# Fitting an antibody Fv to a charged surface of a CRM domain-containing protein

A surface crowded with charges is difficult to cover, because each buried charge gives up water and needs compensation. The site on this CRM domain-containing protein poses that problem: its helices and neighboring loops carry many carboxylates, interspersed with basic and aliphatic side chains. All structures and binding effects described here are inferred by computation, not observed in experiments.

Target sequence: MEPLKGFQRSYLTKKAHNLSPVIMIGGNGLSDAVVDASDQELENHEMIKVKFVDYKEDRKNIAGELAEKTDAHLVRVIGNIAILYRYQPDHDKRIYHVPKTSHR

Starting Fv: VH: QVQLQQSGPRLVRPSQTLSLTCAISGDSEDEGGPSVSWIRQSPSRGLEWLGRTFLQKLANDDYAVSVKSRITVNPDTSRNQFTLQLNSVTPEDTALYYCARKVLWGLSPSKYFAYWGQGTLVTVSS VL: QSALTQPASVSGSPGQSITISCTGTSSDVGGGRRVSWYQQHPDKAPKVLLYEANQRMSGVSSRFSGSKSGNTASLTISGLQAEDQADYHCSSRDDSLLNVFGGGTKLTVL

A model of the two together, with the target as the first chain:
Amino acid sequence: MEPLKGFQRSYLTKKAHNLSPVIMIGGNGLSDAVVDASDQELENHEMIKVKFVDYKEDRKNIAGELAEKTDAHLVRVIGNIAILYRYQPDHDKRIYHVPKTSHR
Amino acid sequence: QVQLQQSGPRLVRPSQTLSLTCAISGDSEDEGGPSVSWIRQSPSRGLEWLGRTFLQKLANDDYAVSVKSRITVNPDTSRNQFTLQLNSVTPEDTALYYCARKVLWGLSPSKYFAYWGQGTLVTVSS
Amino acid sequence: QSALTQPASVSGSPGQSITISCTGTSSDVGGGRRVSWYQQHPDKAPKVLLYEANQRMSGVSSRFSGSKSGNTASLTISGLQAEDQADYHCSSRDDSLLNVFGGGTKLTVL
């Protein structure tokens, strides 16, 4: 999937509302263990919340580097939460069906 | 539009250090910090990904196992550029070297290398 | 050394269809990793055609299509044209999140 359009980001943000964070970024920062865990959670769930315990100044940059290392889209950073999404090309495993048009 | 401009010498003697620079221009002001990958191409091995380095280095660099002991990439945030250093070169390091990067849409990188430098043919010989 | 296997060369006549394979392991192509395909004309840098195994880049002809089954990804070019003569490279990510390329395939249009 190419870059997420605004309506697609809104769709994913809405679908993420009730998700609980499955990845925490704490004192060890963006470690290889955090990257590996995030990759596995993205493959299992397509969309994940990542919670920052600290890093107020670097959250966007850390989330961006995590997204690049995991081939994920960074949907949004809100407060201490980053929402990442990775498209599942296998239709039988796909959980989220992101709209391709804004209802036209 | 993002552009990658490469520079560096094209002839390096065996046992010396190969050094190439990749400067990035045209980036958006959105945060997330660009990264660069170095990829080389030879007739015998095709394209070979060497590693990835982030400008801000918040995550660890990733390097291919084949070069991990000899490679360093140094970002320069003031110039938005990356310098590759490959130590102890041999004639088998003769290749066309590219820097490449993914598209950044805000903080959301693409899943493919969309931007490539012009390439630098580096010959390692006496 | 390449982790992904491609045929060294493939040829076809104008109007025909050809397929280029890219075979890896369960740790890269066969896992949950996504495959990309690049076209490279002589003296040019590679240009992405497909990503996520079967997603075409904007502006890429529908004559190019991709699929993945097991540990093998495939690029199919239908209605072969002279300008399709180029080198074609597949790439993937492995379980260590490292990038890997195939050895490349030279396509000759006869």
């Amino acid at each position: 999937m190419e870059p997420l359009k605004g309506f697609q980001r809104s769709y994913l943000t809405k679908k993420a509302h009730n998700l609980s964070p499955v990845i925490m970024i704490g004192g060890n920062g963006l470690s290889d263990a955090v990257v590996d865990a995030s990759d596995q959670e993205l493959e299992n769930h397509e969309m994940i919340k990542v919670k920052f315990v600290d890093y107020k100044e670097d959250r966007k940059n850390i989330a961006g580097e995590l997204a690049e290392k995991t081939d994920a889209h960074l949907v949004r950073v809100i407060g201490n939460i980053a929402i990442l999404y990775r498209y599942q090309p296998d239709h039988d495993k796909r959980i989220y069906h992101v709209p391709k048009t804004s209802h036209r | 539009q993002v552009q990658l401009q490469q520079s560096g010498p094209r002839l390096v003697r065996p046992s010396q250090t190969l050094s190439l620079t990749c400067a990035i221009s045209g980036d958006s002001e959105d945060e997330g910090g660009p990264s660069v990958s170095w990829i080389r191409q030879s007739p015998s091995r095709g394209l070979e990904w060497l590693g990835r380095t982030f400008l801000q280095k918040l995550a660890n660099d990733d390097y291919a196992v084949s070069v991990k002991s000899r490679i360093t990439v140094n970002p320069d945030t003031s110039r938005n550029q990356f310098t590759l250093q490959l130590n102890s070169v041999t004639p088998e390091d003769t290749a066309l070297y590219y820097c490449a990067r993914k598209v950044l849409w805000g903080l959301s990188p693409s899943k493919y290398f969309a931007y490539w430098g012009q390439g630098t043919l580096v010959t390692v010989s006496s | 050394q390449s982790a992904l296997t491609q045929p060294a060369s493939v040829s076809g006549s104008p109007g025909q269809s050809i397929t280029i394979s890219c075979t890896g392991t369960s740790s890269d192509v066969g896992g949950g990793r996504r495959v990309s395909w690049y076209q490279q004309h002589p003296d040019k840098a590679p240009k992405v055609l497909l990503y996520e195994a079967n997603q075409r880049m904007s502006g890429v002809s529908s004559r190019f299509s991709g699929s993945k089954s097991g540990n093998t990804a495939s690029l199919t070019i239908s209605g072969l044209q002279a300008e399709d003569q180029a080198d074609y490279h597949c790439s993937s990510r492995d379980d260590s999140l490292l990038n890997v390329f195939g050895g490349g395939t030279k396509l000759t249009v006869l």

Numbering is sequential along each chain. Antibody residues are marked heavy or light, and all others belong to the target. Initially, CDR-H2 lies along the target helix bearing E65, E68 and K69, CDR-H3 reaches P3, K60, D71 and L74, and the light chain meets E2, D39 and D71. Each mutant is made from, and compared with, the best design so far, called the incumbent.

## 1. Heavy Y112A

Heavy Y112A is computed to be unfavorable, and the starting design remains the incumbent. Neither residue at this CDR-H3 position holds a steady target contact, and the mutant even adds a hydrogen bond from the heavy L107 backbone to target H73. The contacts do not explain the loss; the tyrosine may support the loop internally.

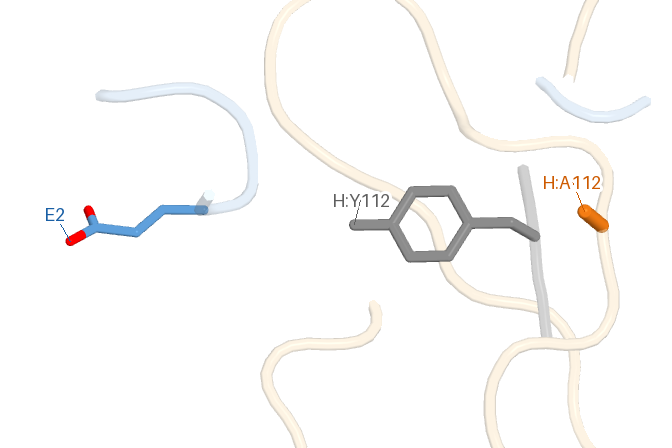
Heavy Y112A is shown near target E2, with the old side chain gray, the new one orange and the target blue. These views use one predicted model apiece and draw its polar contacts as dashes; the text follows the consensus of the predictions, so the two can differ.

## 2. Heavy L58F

Heavy L58F outperforms the incumbent in silico and replaces it. Both CDR-H2 residues rest against target D58, N61, I62 and E65, with a backbone hydrogen bond to E65. Since the partners are unchanged, the broader ring plausibly covers I62 and the neighboring side-chain carbons more fully.

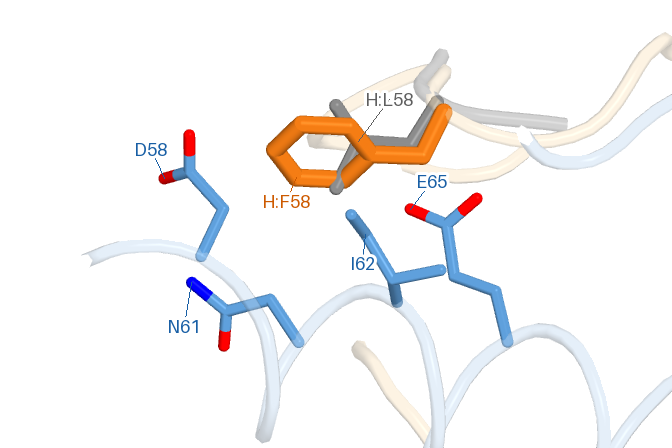
Heavy L58F is shown with target D58, N61, I62 and E65.

## 3. Heavy G106A

Heavy G106A is computed to be roughly neutral and is not retained. The added CDR-H3 methyl only grazes target R9, where glycine has no lasting contact. Heavy P34 meets target E68 and heavy R52 leaves the like charge of target K69, without evident net benefit.

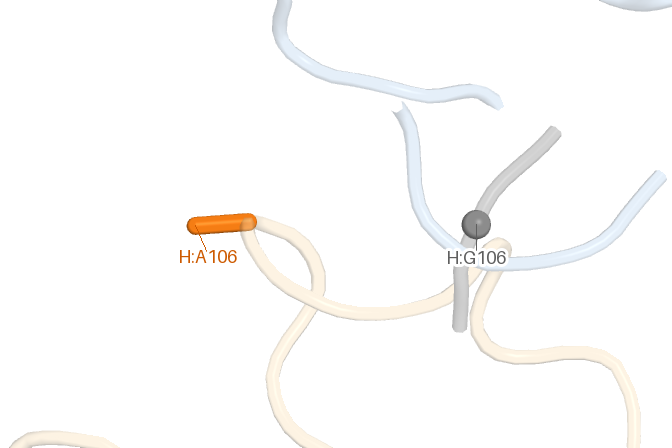
Heavy G106A is shown with the old binder laid onto the new pose and no target residue close enough to draw.

## 4. Heavy F58I/light R33Y

By the model, heavy F58I/light R33Y is far less likely to bind and is discarded. Isoleucine keeps only target I62 and loses the backbone hydrogen bond to E65, perhaps because its branched shape fits poorly. In CDR-L1, tyrosine forfeits the arginine's salt bridge to target D39, although it also removes a positive charge near R86. Either substitution could be responsible.

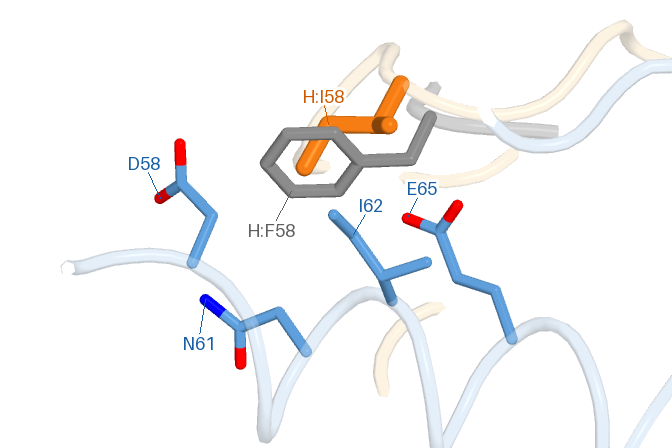
Heavy F58I is shown with target D58, N61, I62 and E65.

## 5. Heavy F58M/L104T

Heavy F58M/L104T underperforms in silico, so the incumbent stands. Methionine preserves the phenylalanine's partners and backbone hydrogen bond, while heavy position 104 in CDR-H3 has no steady target contact before or after. The cost could lie in methionine's flexibility or in altered loop support; the contacts do not decide between them.

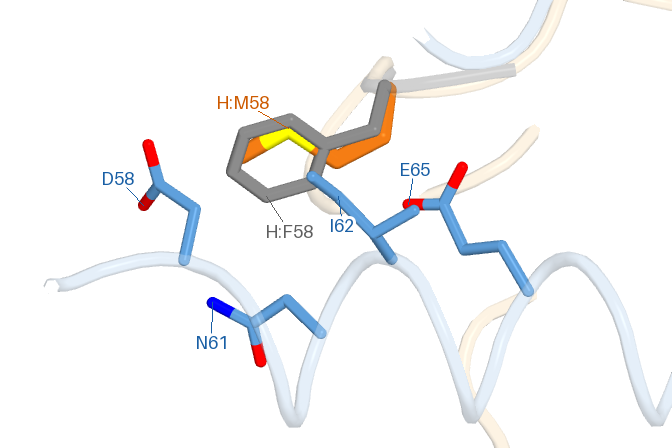
Heavy F58M appears beside target D58, N61, I62 and E65.

## 6. Heavy Y115F

Heavy Y115F performs about as well as the incumbent in silico and is not adopted. Neither ring at this CDR-H3 position steadily engages the target, so the hydroxyl appears dispensable. New contacts of heavy S108 with target H73 and heavy P109 with target A67 bring no clear advantage.

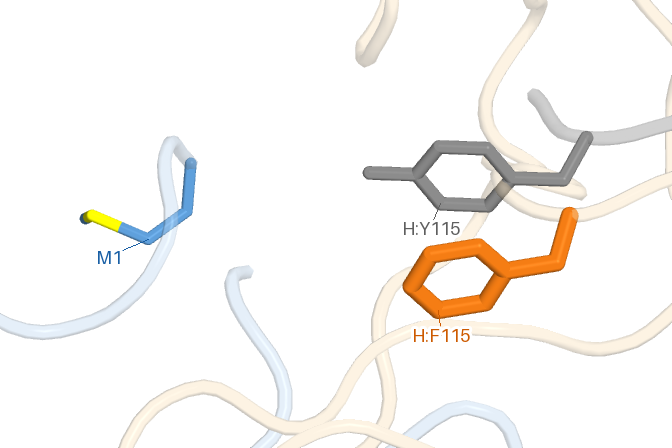
Heavy Y115F is shown with target M1.

## 7. Heavy F54E

Heavy F54E is computed to be strongly unfavorable and is rejected. The CDR-H2 phenylalanine lies across target E65, E68 and K69, whose methylene groups offer a nonpolar surface. Glutamate touches only E65 and sets a negative charge beside it. Heavy R52 gains a salt bridge to that residue, but heavy F58 and heavy A59 lose their backbone hydrogen bonds to it. Lost packing and repulsion probably both contribute.

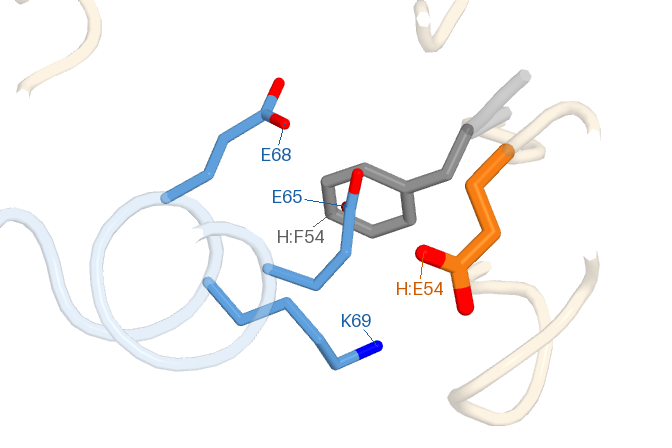
Heavy F54E is shown with target E65, E68 and K69.

## 8. Heavy F58K/S108V

Heavy F58K/S108V underperforms by a wide margin in silico and is dropped. Lysine forms a salt bridge with target D58 and still reaches I62, but gives up N61 and E65 as the pose shifts. At heavy position 108 in CDR-H3, valine, like serine, merely brushes target H73. The ion pair apparently cannot offset the other changes, though neither substitution is isolated.

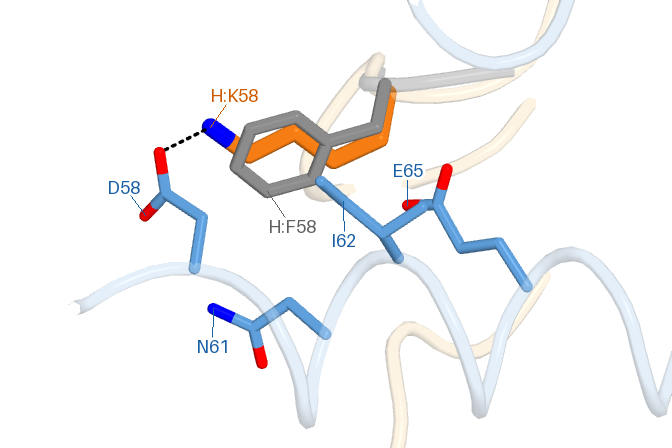
Heavy F58K is shown with target D58, N61, I62 and E65.

## 9. Heavy F54R/F58M

Heavy F54R/F58M is far less likely to bind, by the model, and is set aside. It removes both CDR-H2 rings that cover the target from D58 to K69. Arginine might seem suited to the nearby glutamates, but no reliable pose emerges, so the result cannot be traced to particular contacts.

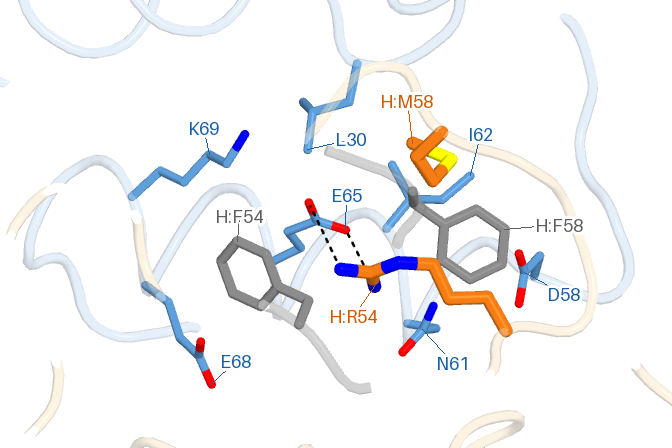
Heavy F54R/F58M is shown with target L30, D58, N61, I62, E65, E68 and K69.

## 10. Heavy L107D

Heavy L107D is computed to be favorable and joins heavy L58F in the incumbent. Just before the substitution, this CDR-H3 leucine only skims target L4. In a shifted pose, aspartate lies against target K60 and L74 and forms a salt bridge with K60. Charge pairing is a plausible cause, although heavy P34 and heavy K102 also gain contact with target E68.

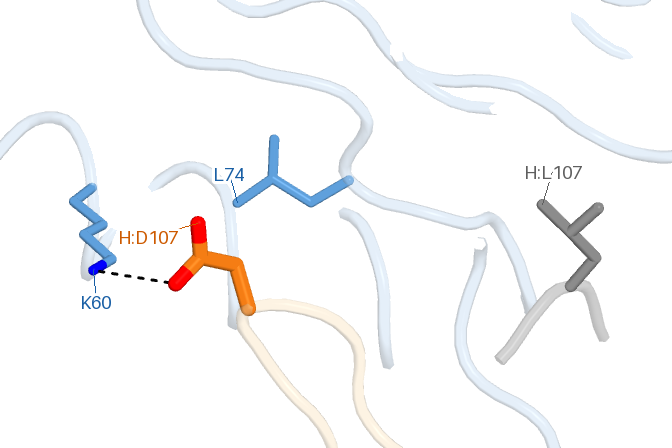
Heavy L107D is shown with target K60 and L74, the old binder laid onto the new pose.

## 11. Heavy L104Q

The heavy L104Q mutant is less likely to bind, by the model, and is not kept. Neither side chain has a persistent target partner, yet heavy D107 loses its packing and salt bridge with target K60. This suggests that the leucine acts indirectly, by helping to shape CDR-H3.

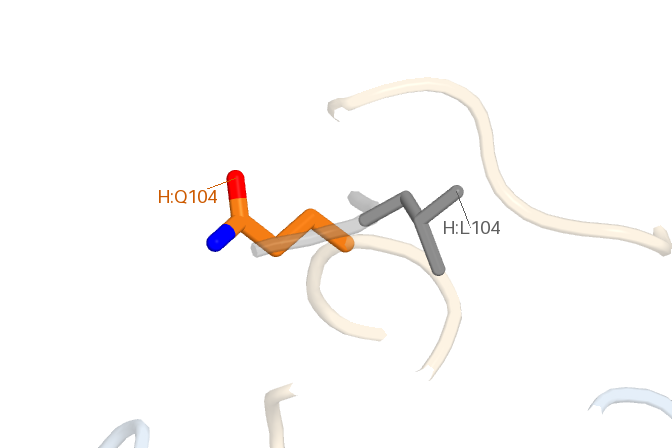
Heavy L104Q is shown with no target residue close enough to draw.

## 12. Heavy W105G/light R33N

Heavy W105G/light R33N is about as likely to bind as the incumbent, by the model, and is not carried forward. In CDR-H3, glycine trades the tryptophan's contact with target P3 for a main-chain hydrogen bond with L74. Light N33 keeps target P89 but not Y87, both of which the arginine touches in this incumbent. Heavy D107 loses target K60, and heavy S108 loses its hydrogen bond to target L74. Gains and losses may cancel.

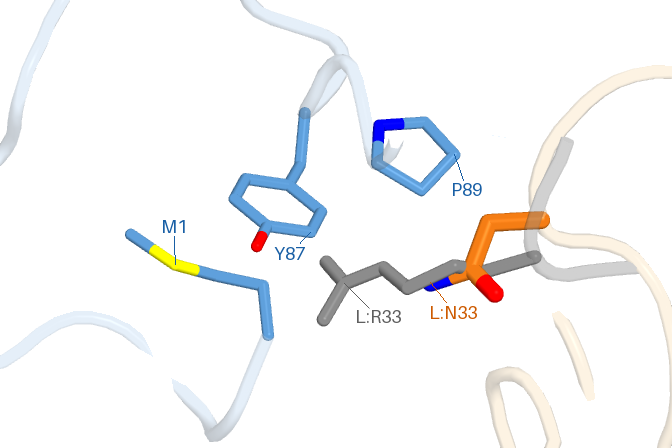
Light R33N is shown with target M1, Y87 and P89.

## 13. Heavy P34T/F58M

Heavy P34T/F58M is computed to be unfavorable, leaving the incumbent in place. The CDR-H1 proline sits against target E65 and E68, whereas threonine holds neither. Methionine again keeps the ring's partners, but the salt bridge from heavy D107 to target K60 disappears. These losses could explain the result, without showing which substitution matters more.

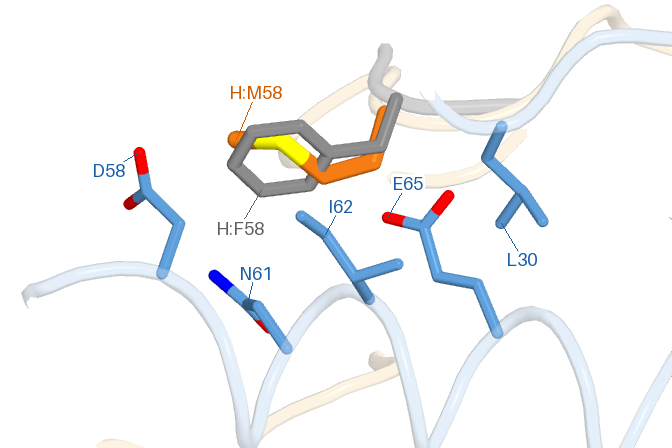
Heavy F58M is shown with target L30, D58, N61, I62 and E65.

## 14. Heavy F54H

In silico, heavy F54H underperforms and is rejected. Phenylalanine here touches target E65 and K69, while histidine retains only E65. Heavy P34 also loses target E65 and E68, and heavy Q56 loses a hydrogen bond to target N61. A smaller, more polar ring seems to seat less well on this helix.

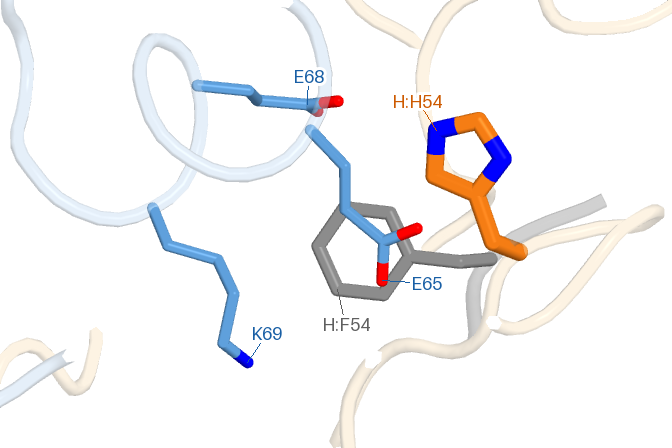
Heavy F54H is shown with target E65, E68 and K69.

## 15. Light L97F

Light L97F is computed to make little difference and is not retained. The CDR-L3 leucine contacts target D39, and phenylalanine extends to V35, D36 and K69 as well. The wider footprint brings no evident gain, possibly because covering charged groups offsets the added packing.

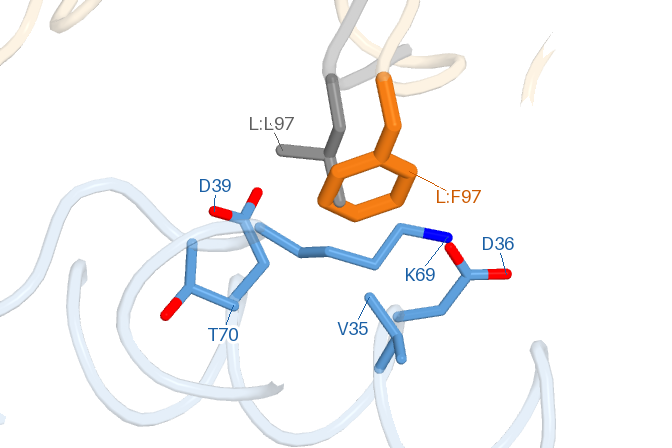
Light L97F is shown with target V35, D36, D39, K69 and T70.

## 16. Light R33G

Light R33G roughly matches the incumbent in silico and does not replace it. Glycine gives up the arginine's contacts with target Y87 and P89, while light R34 comes to lie against target R86. The light R33 side chain therefore appears to contribute little in this pose.

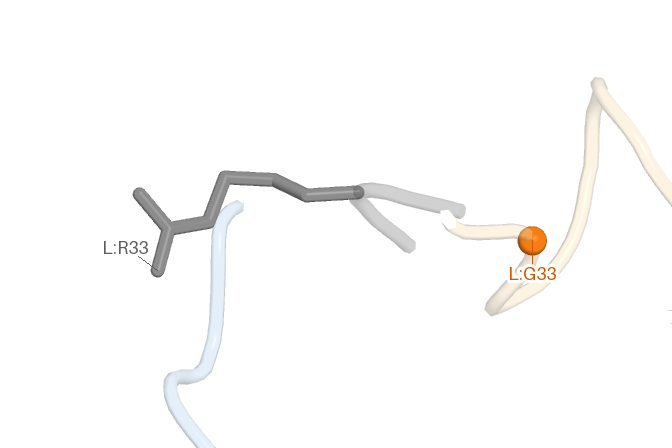
Light R33G is shown with the old binder laid onto the new pose and no target residue near enough to draw.

## 17. Heavy W105L/K111R

Heavy W105L/K111R is more likely to bind, by the model, and becomes the incumbent. Both CDR-H3 positions keep their partners: leucine rests on target P3, and arginine, like lysine, lies against target D71 and hydrogen-bonds to its backbone. Leucine may fit the proline more neatly, or guanidinium may offer better bonding geometry, but the contacts neither explain the gain nor assign it to one substitution.

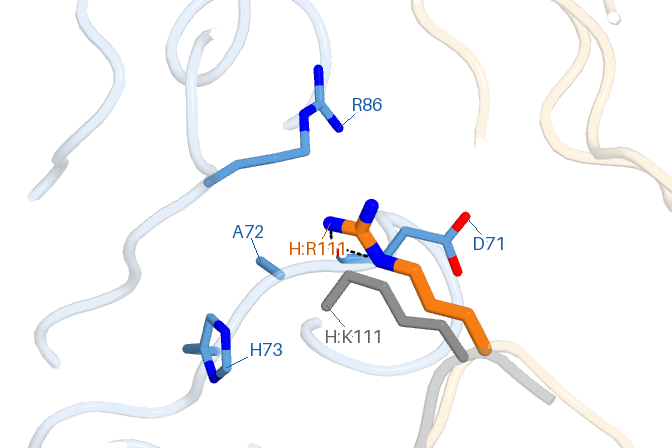
Heavy K111R is shown with target D71, A72, H73 and R86.

## 18. Heavy S108W

Heavy S108W underperforms in silico and is not adopted. Serine sits against target H73 and hydrogen-bonds to the L74 backbone, whereas tryptophan abandons both for P3. Contacts also rearrange elsewhere, with light R93 losing a salt bridge to target D39. The indole is probably too bulky for the serine's place beside the strand.

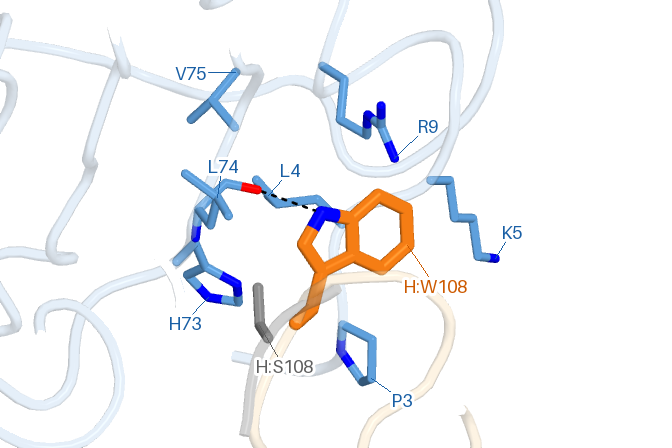
Heavy S108W is shown with target P3, L4, K5, R9, H73, L74 and V75.

## The final design and the preferences of the site

The best design overall is mutant 17, which carries heavy L58F/W105L/L107D/K111R and an unchanged light chain. By the model, it is far more likely to bind than the starting Fv, and its interface is predicted with confidence.

Final Fv: VH: QVQLQQSGPRLVRPSQTLSLTCAISGDSEDEGGPSVSWIRQSPSRGLEWLGRTFLQKFANDDYAVSVKSRITVNPDTSRNQFTLQLNSVTPEDTALYYCARKVLLGDSPSRYFAYWGQGTLVTVSS VL: QSALTQPASVSGSPGQSITISCTGTSSDVGGGRRVSWYQQHPDKAPKVLLYEANQRMSGVSSRFSGSKSGNTASLTISGLQAEDQADYHCSSRDDSLLNVFGGGTKLTVL

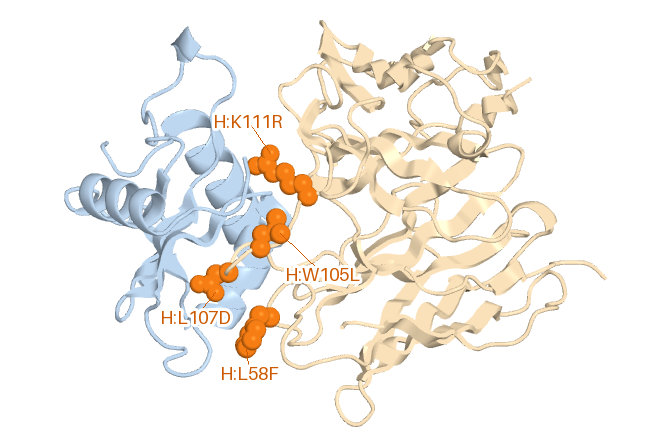
The final complex is shown with the target pale blue, the binder pale orange and the side chains that differ from the start as orange spheres.

The predictions favor nonpolar rings over the target's charged helix: heavy F54 across E65, E68 and K69, and heavy F58 over D58, N61, I62 and E65. Polar contacts surround them, including heavy S35 with target E68, heavy N60 with target D32 and heavy D62 with target K69. These go untested by substitution, as do the salt bridges from light R93 to target D39 and D71.

In CDR-H3, the predictions favor aspartate at heavy 107 facing target K60, and a small hydrogen-bonding residue at heavy 108 beside target H73 and L74. Heavy L105 and heavy R111 are supported as a pair, and heavy L104 is best retained despite lacking a steady target contact. Light positions 33 and 97 tolerate the single substitutions tried.

The predictions argue against polar or charged replacements for heavy F54, great bulk at heavy 108 and truncation of heavy Y112. Every mutant that replaces heavy F58 also fares worse, though each carries a second substitution. Overall, the modelled site prefers aromatic cover on its helix, hydrogen bonds to its exposed backbone and charge placed where it finds a partner without displacing a ring.